Researcher: The target is a 4-fold beta flower domain-containing protein from Gammaproteobacteria: MSLNFYDRAGAPIAYTDDGEHIFTISGRPVAYLYDGSVYSYQGHHLGLMADGVIRDNSGHVAFFTDGARLGVTRPMLRLMPLKGLKQLKPLKQLRQLRPLKSLNRSTWSQLSGQQFFFF

The starting antibody Fv, numbered sequentially along each chain, is: VH: EVQLVQSGAEVKKPGASVKVSCKASGYTFTSSIMHWVRQAPGQGLEWIGGILLGSRYTFYRRKFQGRVTMTADTSTSTVYMELSSLRSEDTAVYYCARNTLDSRFYYDYWGQGTLVTVSS VL: DVQVTQSPSSLSASVGDRVTITCRSSQFLSFDDDWDGLSWYLHKPGKAPQLLIYEASKRESGVPDRFSGSGSGTDFTLTISSLQPEDFATYYCQQSSSRPGTFGQGTKVEIK

Modelled complex:
Amino acid sequence: MSLNFYDRAGAPIAYTDDGEHIFTISGRPVAYLYDGSVYSYQGHHLGLMADGVIRDNSGHVAFFTDGARLGVTRPMLRLMPLKGLKQLKPLKQLRQLRPLKSLNRSTWSQLSGQQFFFF
Amino acid sequence: EVQLVQSGAEVKKPGASVKVSCKASGYTFTSSIMHWVRQAPGQGLEWIGGILLGSRYTFYRRKFQGRVTMTADTSTSTVYMELSSLRSEDTAVYYCARNTLDSRFYYDYWGQGTLVTVSS
Amino acid sequence: DVQVTQSPSSLSASVGDRVTITCRSSQFLSFDDDWDGLSWYLHKPGKAPQLLIYEASKRESGVPDRFSGSGSGTDFTLTISSLQPEDFATYYCQQSSSRPGTFGQGTKVEIK
Repeated sequence: MSLNFYDRAGAPIAYTDDGEHIFTISGRPVAYLYDGSVYSYQGHHLGLMADGVIRDNSGHVAFFTDGARLGVTRPMLRLMPLKGLKQLKPLKQLRQLRPLKSLNRSTWSQLSGQQFFFF
Repeated sequence: EVQLVQSGAEVKKPGASVKVSCKASGYTFTSSIMHWVRQAPGQGLEWIGGILLGSRYTFYRRKFQGRVTMTADTSTSTVYMELSSLRSEDTAVYYCARNTLDSRFYYDYWGQGTLVTVSS
Repeated sequence: DVQVTQSPSSLSASVGDRVTITCRSSQFLSFDDDWDGLSWYLHKPGKAPQLLIYEASKRESGVPDRFSGSGSGTDFTLTISSLQPEDFATYYCQQSSSRPGTFGQGTKVEIK
């Protein structure tokens, strides 16, 4: 079960092979999915994943997967580079309480791919 | 040219609140993140939190969670930081600092600083 | 939180000297594009901090070329190749790779 996450420019930023752990293209573990939410390993709530789209905590689109239906203009996908070897995953720290869900928005997140995962 | 102009110095008693303003000019206000950083006397720089100016999403350092509120007024291009339940250790110079979108979390332009003094 | 530690905490030097300041991070600051999220600031009393170096080695616009940054991963260095009288200041490194963007404790540079 492999999903690639693309940013607003259509650039591949991250991926998951197991539907849980999210790695950068170079193989760095940056986040994991839990109960429809995206968390950092430090336990920060980063956003929500539903219907092939990752949204930030304000409901704006941060990433999409191939075939996802977007409420924003779909960019042309850039080629996926060769994936690096996966680094060891850190231990998950205590998760933040899930915040109240924001309405889904038809606009892109202001966070870049780098800012999103390290936000 | 990018400018961040902050409100003037404040003197407060313990238990009070302070609200510092930061007026931005010279760039597209909503295309940035505004951070707040402070320096207590004899201490280093300490990050407090920030606000995404397009969405108004706020994020605060854990030690300030529950005491700090950041807001913005896009019609005046002004960001506000309010710190409540003040203590003497909150005496510091408070800076606003701009972080551009599509970059890492560094601050290319800073306000001139606002001295907040908390004394009984 | 990612910690960064500067060395030395202070130093004295003469005009024209080469000065180096080190910064060590508790975690790797590299990202998948080989850029390191490490920044350097200059801070003078009564003035706002000034960005000197971002992404470990990139000089901000308007910063004199005597300032340079180097290093990767966890170990980073700010170098002032020929110290000038106006370079008397406190210098801070900051990890700018993840939140919270944490600062080193500072290095005070005094000019004799």

Modeller: Every structure and effect on binding here comes from computation, not measurement.

Researcher: The first trial puts glycine in place of heavy-chain Arg104, which hydrogen-bonds to target Gln114, and leucine in place of light-chain Phe31, which rests against target Gln114 and Phe118. What happens?

Modeller: Predicted binding is about the same, so neither is kept. Gly104 only grazes the target and Leu31 shifts to target Arg28. New contacts, including light-chain Trp35 against target Gln114, may compensate.

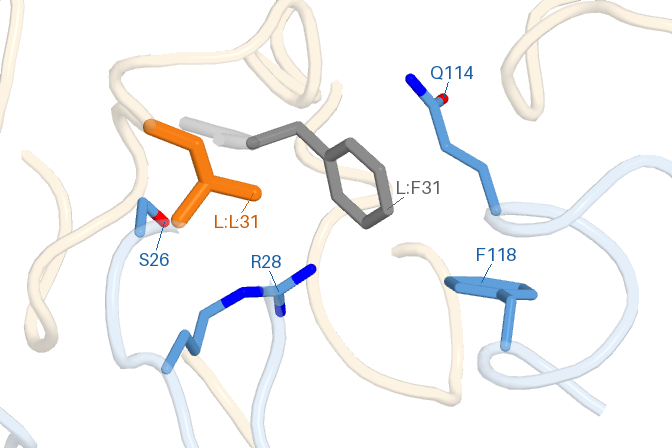
Leucine (orange) replaces light-chain Phe31 (gray) near target Arg28, Gln114 and Phe118 (blue). Here and below, any dashes link polar atoms that lie close in one sampled model; a bond that most other predictions lack is treated as absent in the text.

Researcher: What about methionine in place of light-chain Ser98, which touches target Phe118?

Modeller: It is predicted to bind worse. No reliable pose emerges, so crowding by the longer side chain is only a guess.

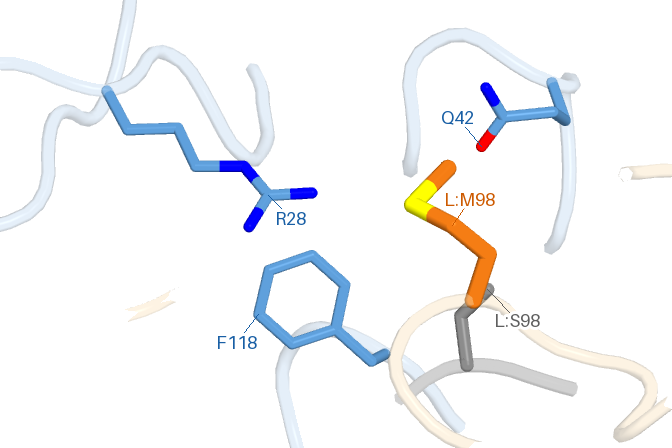
Methionine replaces light-chain Ser98, overlaid on the earlier pose near target Arg28, Gln42 and Phe118.

Researcher: And leucine in place of light-chain Phe31 alone, beside target Gln114 and Phe118?

Modeller: Predicted binding holds level, and Phe31 stays. Leucine again meets target Arg28, perhaps trading one contact patch for a comparable one.

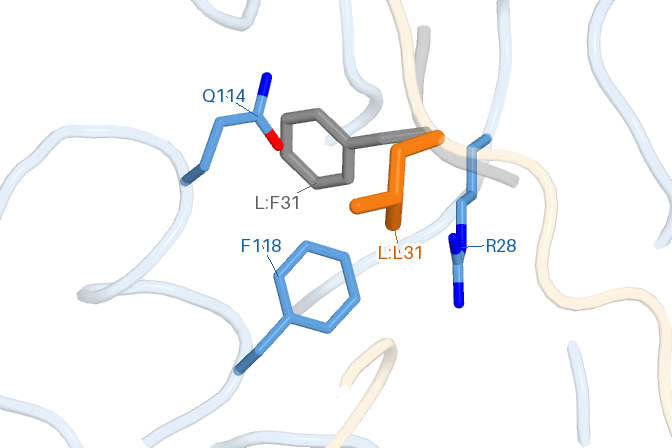
Leucine replaces light-chain Phe31 near target Arg28, Gln114 and Phe118.

Researcher: Light-chain Arg99 contacts target His44 and Phe119, and shares a backbone hydrogen bond with target Phe118. How does lysine fare in its place?

Modeller: The variant is predicted to bind worse, and its pose is uncertain. Positive charge alone apparently isn't enough here.

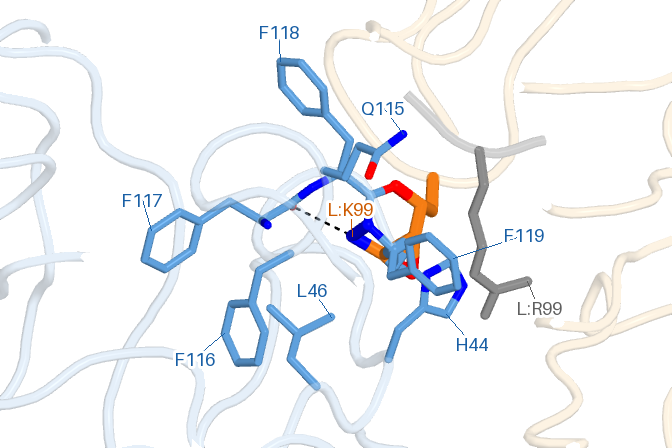
Lysine replaces light-chain Arg99 near target His44, Phe118 and Phe119.

Researcher: What about leucine in place of that same Arg99, with isoleucine in place of heavy-chain Asp102, which has no consistent target contact?

Modeller: The pair is predicted to bind worse. There is no dependable pose, and neither mutation can be blamed individually.

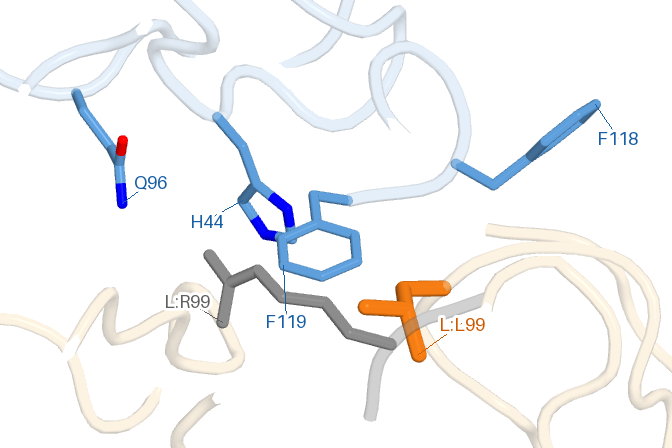
Leucine replaces light-chain Arg99 near target His44, Phe118 and Phe119.

Researcher: And asparagine in place of heavy-chain Thr100, which grazes target Gln115?

Modeller: Predicted binding is essentially unchanged, so the start remains the working design. Asparagine is just as peripheral, and contact shifts elsewhere seem to cancel.

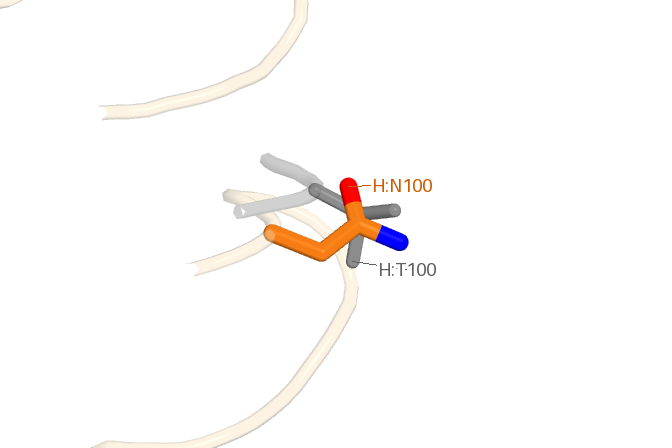
Asparagine replaces heavy-chain Thr100, with no target residue close enough to draw.

Researcher: Heavy-chain Gly54 hydrogen-bonds through its backbone to target Gln110. What does threonine do in its place?

Modeller: That design is predicted to bind worse, with no trustworthy pose. The loop may need a backbone shape that glycine adopts more easily than a branched residue.

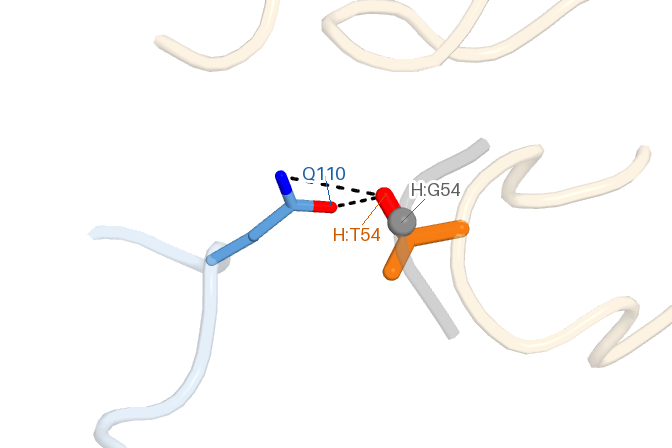
Threonine replaces heavy-chain Gly54 near target Gln110.

Researcher: How about leucine in place of light-chain Ser97, which only just reaches target Phe118?

Modeller: It is predicted to bind better and becomes the working design. Leucine settles against target Phe118, probably because its larger nonpolar side chain covers the ring as serine cannot.

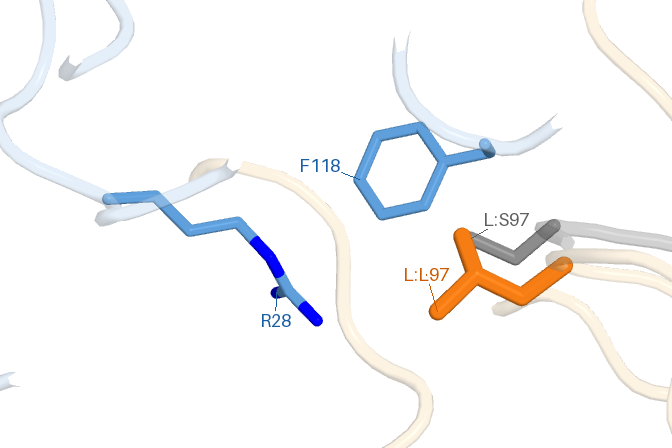
Leucine replaces light-chain Ser97 near target Arg28 and Phe118.

Researcher: And glycine in place of light-chain Arg99, which still contacts target His44, Phe118 and Phe119?

Modeller: Predicted binding is worse. The pose is unresolved, but losing the side chain plausibly removes packing and loosens the loop.

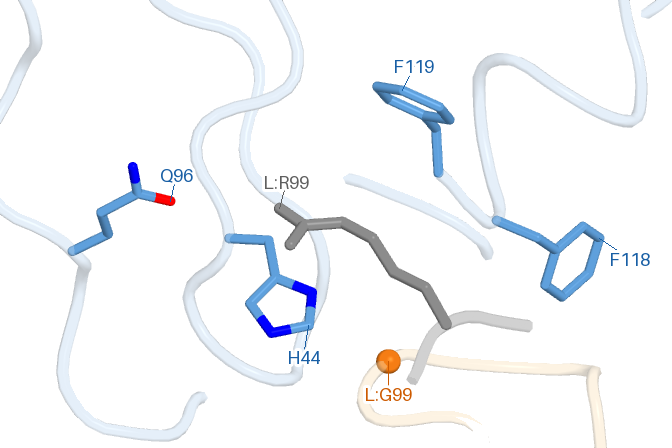
Glycine replaces light-chain Arg99, overlaid on the earlier pose near target His44, Phe118 and Phe119.

Researcher: Heavy-chain Arg104 now only brushes target Gln115. What about glycine in its place?

Modeller: This is predicted to bind better and is carried forward. The Gly104 backbone hydrogen-bonds to target Gln114 and Gln115, while light-chain Trp35 and Leu97 also engage that Gln114. Removing bulk may let the loop approach closely. The mutation brought no gain in the first trial's pairing, so its value seems to depend on the surrounding sequence.

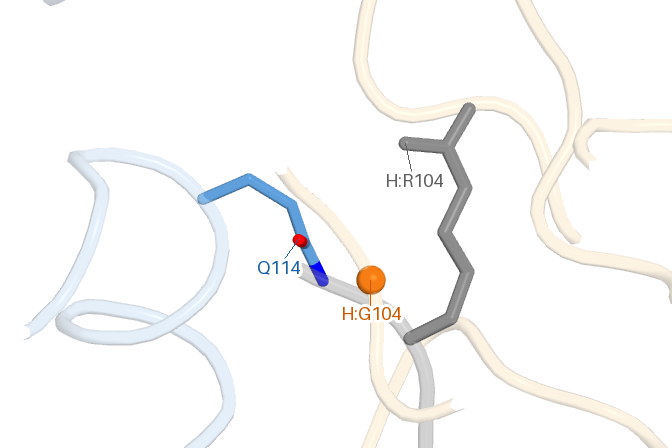
Glycine replaces heavy-chain Arg104 near target Gln114.

Researcher: What about glutamine in place of heavy-chain Leu52, which lies against target Leu111?

Modeller: It is predicted to bind worse. Glutamine scarcely reaches target Leu111 and Phe119, and heavy-chain Gly104 loses its hydrogen bonds. A polar amide probably suits this greasy patch poorly.

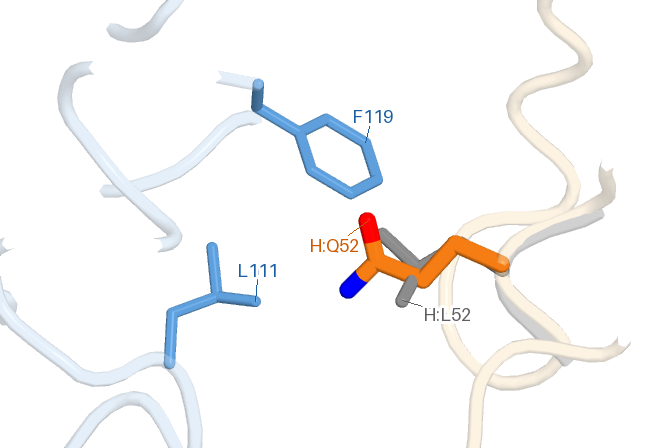
Glutamine replaces heavy-chain Leu52 near target Leu111 and Phe119, with the old binder overlaid on the new pose.

Researcher: And proline in place of light-chain Arg99, now bonded backbone to backbone with target Phe118 and touching target Phe119?

Modeller: Modelled binding is worse. Proline still touches target Phe119, but the backbone bond disappears, plausibly because proline has no amide hydrogen to donate.

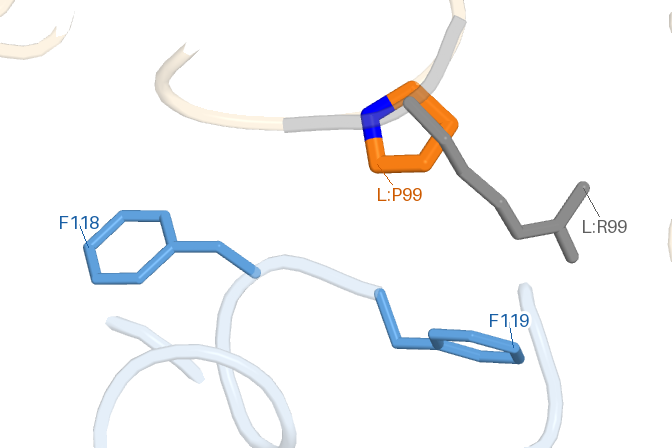
Proline replaces light-chain Arg99 near target Phe118 and Phe119.

Researcher: Heavy-chain Tyr57 leans on target Asn57 and Phe119. How does arginine fare in its place?

Modeller: The variant is predicted to bind far worse. Arginine hydrogen-bonds to the backbone of target Asn57 but leaves target Phe119, and heavy-chain Gly104 loses its bonds. The new polar contact apparently cannot replace aromatic packing.

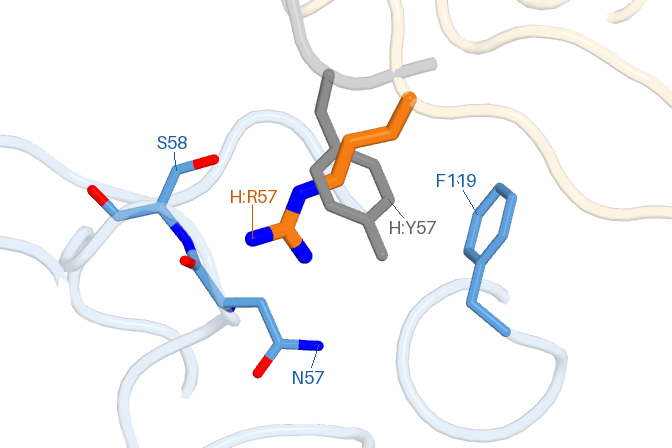
Arginine replaces heavy-chain Tyr57 near target Asn57, Ser58 and Phe119.

Researcher: What about glycine in place of heavy-chain Leu101, which sits against target Gln110?

Modeller: It is predicted to bind better and joins the working design. Its backbone hydrogen-bonds to target Gln115, and that of heavy-chain Ser32 to target Gln110. A smaller, more flexible residue may help the backbone reach these glutamines.

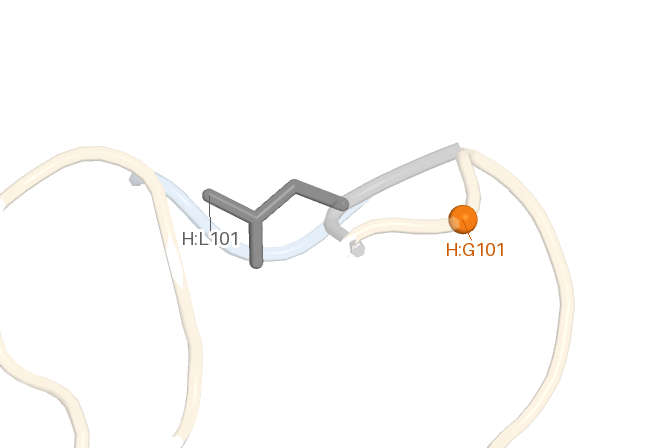
Glycine replaces heavy-chain Leu101, with the old binder overlaid on the new pose and no target residue close enough to draw.

Researcher: Heavy-chain Phe105 contacts target Gln115, Phe118 and Phe119, and the backbone of light-chain Phe28 bonds to target Arg28. What happens with leucine in place of each?

Modeller: Together they are predicted to bind far worse. Leu105 retains only target Phe119, and Leu28 merely skims target Arg28. Losing the heavy-chain ring's broad contact is a plausible cause, but this trial doesn't separate the mutations.

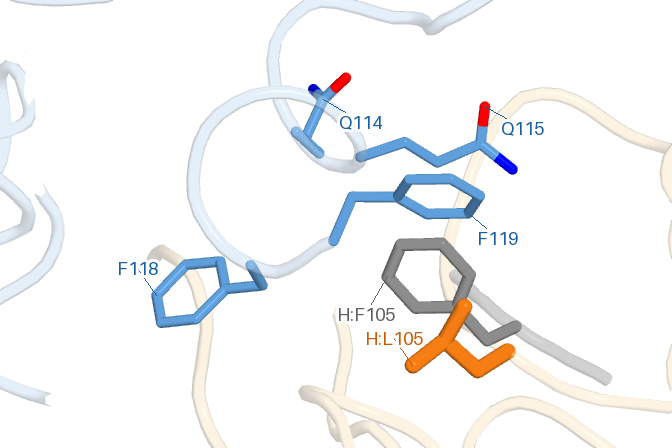
Leucine replaces heavy-chain Phe105 near target Gln115, Phe118 and Phe119.

Researcher: Heavy-chain Ser103 grazes target Ser112 and Gln114, while light-chain Arg99 holds target Phe118 and Phe119. What about aspartate in place of Ser103 and isoleucine in place of Arg99?

Modeller: The pair is predicted to bind better, and both are kept. Asp103 hydrogen-bonds to target Ser112 and rests against target Gln114, while Ile99 preserves arginine's backbone bond and packing. A carboxylate suits a hydroxyl partner and isoleucine suits an aromatic one, so either or both may help.

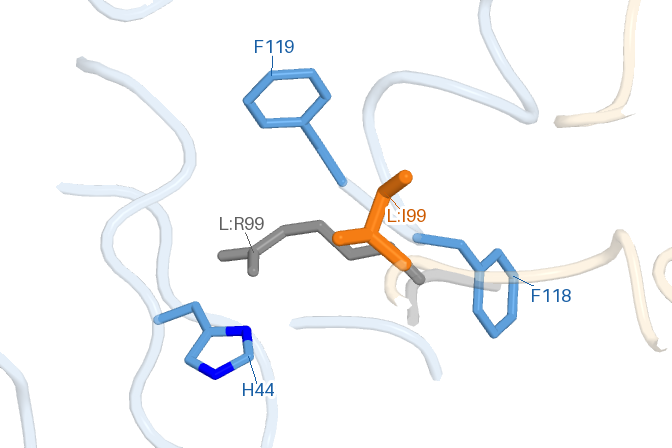
Isoleucine replaces light-chain Arg99 near target His44, Phe118 and Phe119.

Researcher: And serine in place of light-chain Gly101, which makes no lasting target contact?

Modeller: It is predicted to bind worse. Serine reaches target Phe118, but heavy-chain Leu52 and Tyr57 lose target Phe119, which may outweigh the gain.

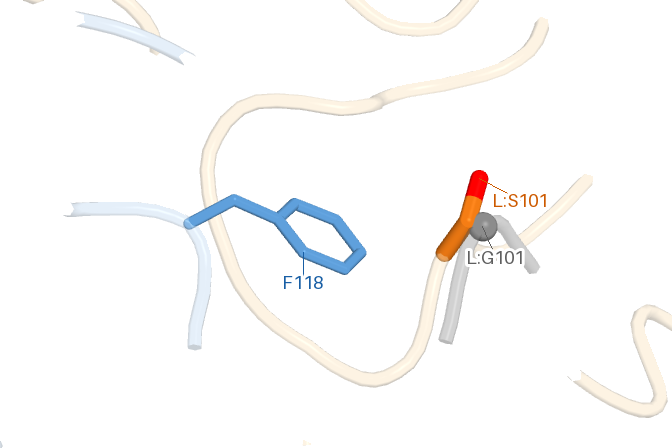
Serine replaces light-chain Gly101 near target Phe118.

Researcher: Which design is best overall?

Modeller: The one carrying heavy-chain Gly101, Asp103 and Gly104 with light-chain Leu97 and Ile99. It is predicted to bind far better than the start, with a confidently modelled interface: VH: EVQLVQSGAEVKKPGASVKVSCKASGYTFTSSIMHWVRQAPGQGLEWIGGILLGSRYTFYRRKFQGRVTMTADTSTSTVYMELSSLRSEDTAVYYCARNTGDDGFYYDYWGQGTLVTVSS VL: DVQVTQSPSSLSASVGDRVTITCRSSQFLSFDDDWDGLSWYLHKPGKAPQLLIYEASKRESGVPDRFSGSGSGTDFTLTISSLQPEDFATYYCQQSLSIPGTFGQGTKVEIK

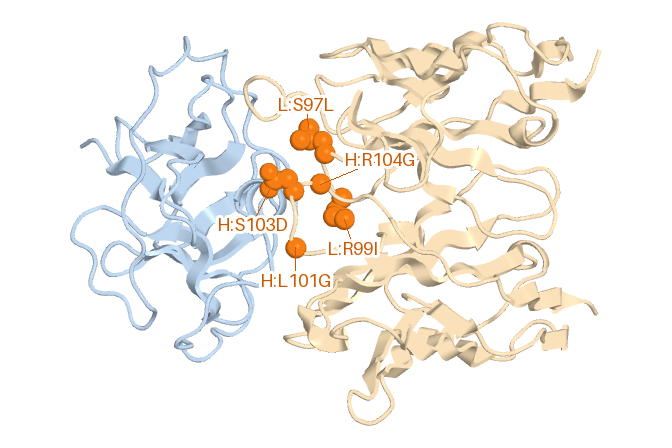
The final complex shows the target in pale blue, the binder in pale orange and the changed side chains as orange spheres.

Researcher: What does this target want from a binder?

Modeller: The predictions favor nonpolar and aromatic cover over target Leu111, Phe118 and Phe119, supplied by heavy-chain Leu52, Tyr57, Phe59 and Phe105 and light-chain Leu97. Light-chain position 99 appears to need both packing and a backbone hydrogen bond. Arginine and isoleucine provide them, though the contacts don't explain why the lysine and leucine variants fall short.

Around target Gln110, Gln114 and Gln115, they favor backbone hydrogen bonds, with glycine at heavy-chain positions 54, 101 and 104, and possibly an acceptor such as heavy-chain Asp103 facing target Ser112.

They disfavor polar or charged replacements at heavy-chain positions 52 and 57, glycine or proline at light-chain 99, and the larger residues tried at heavy-chain 54 and light-chain 98 and 101.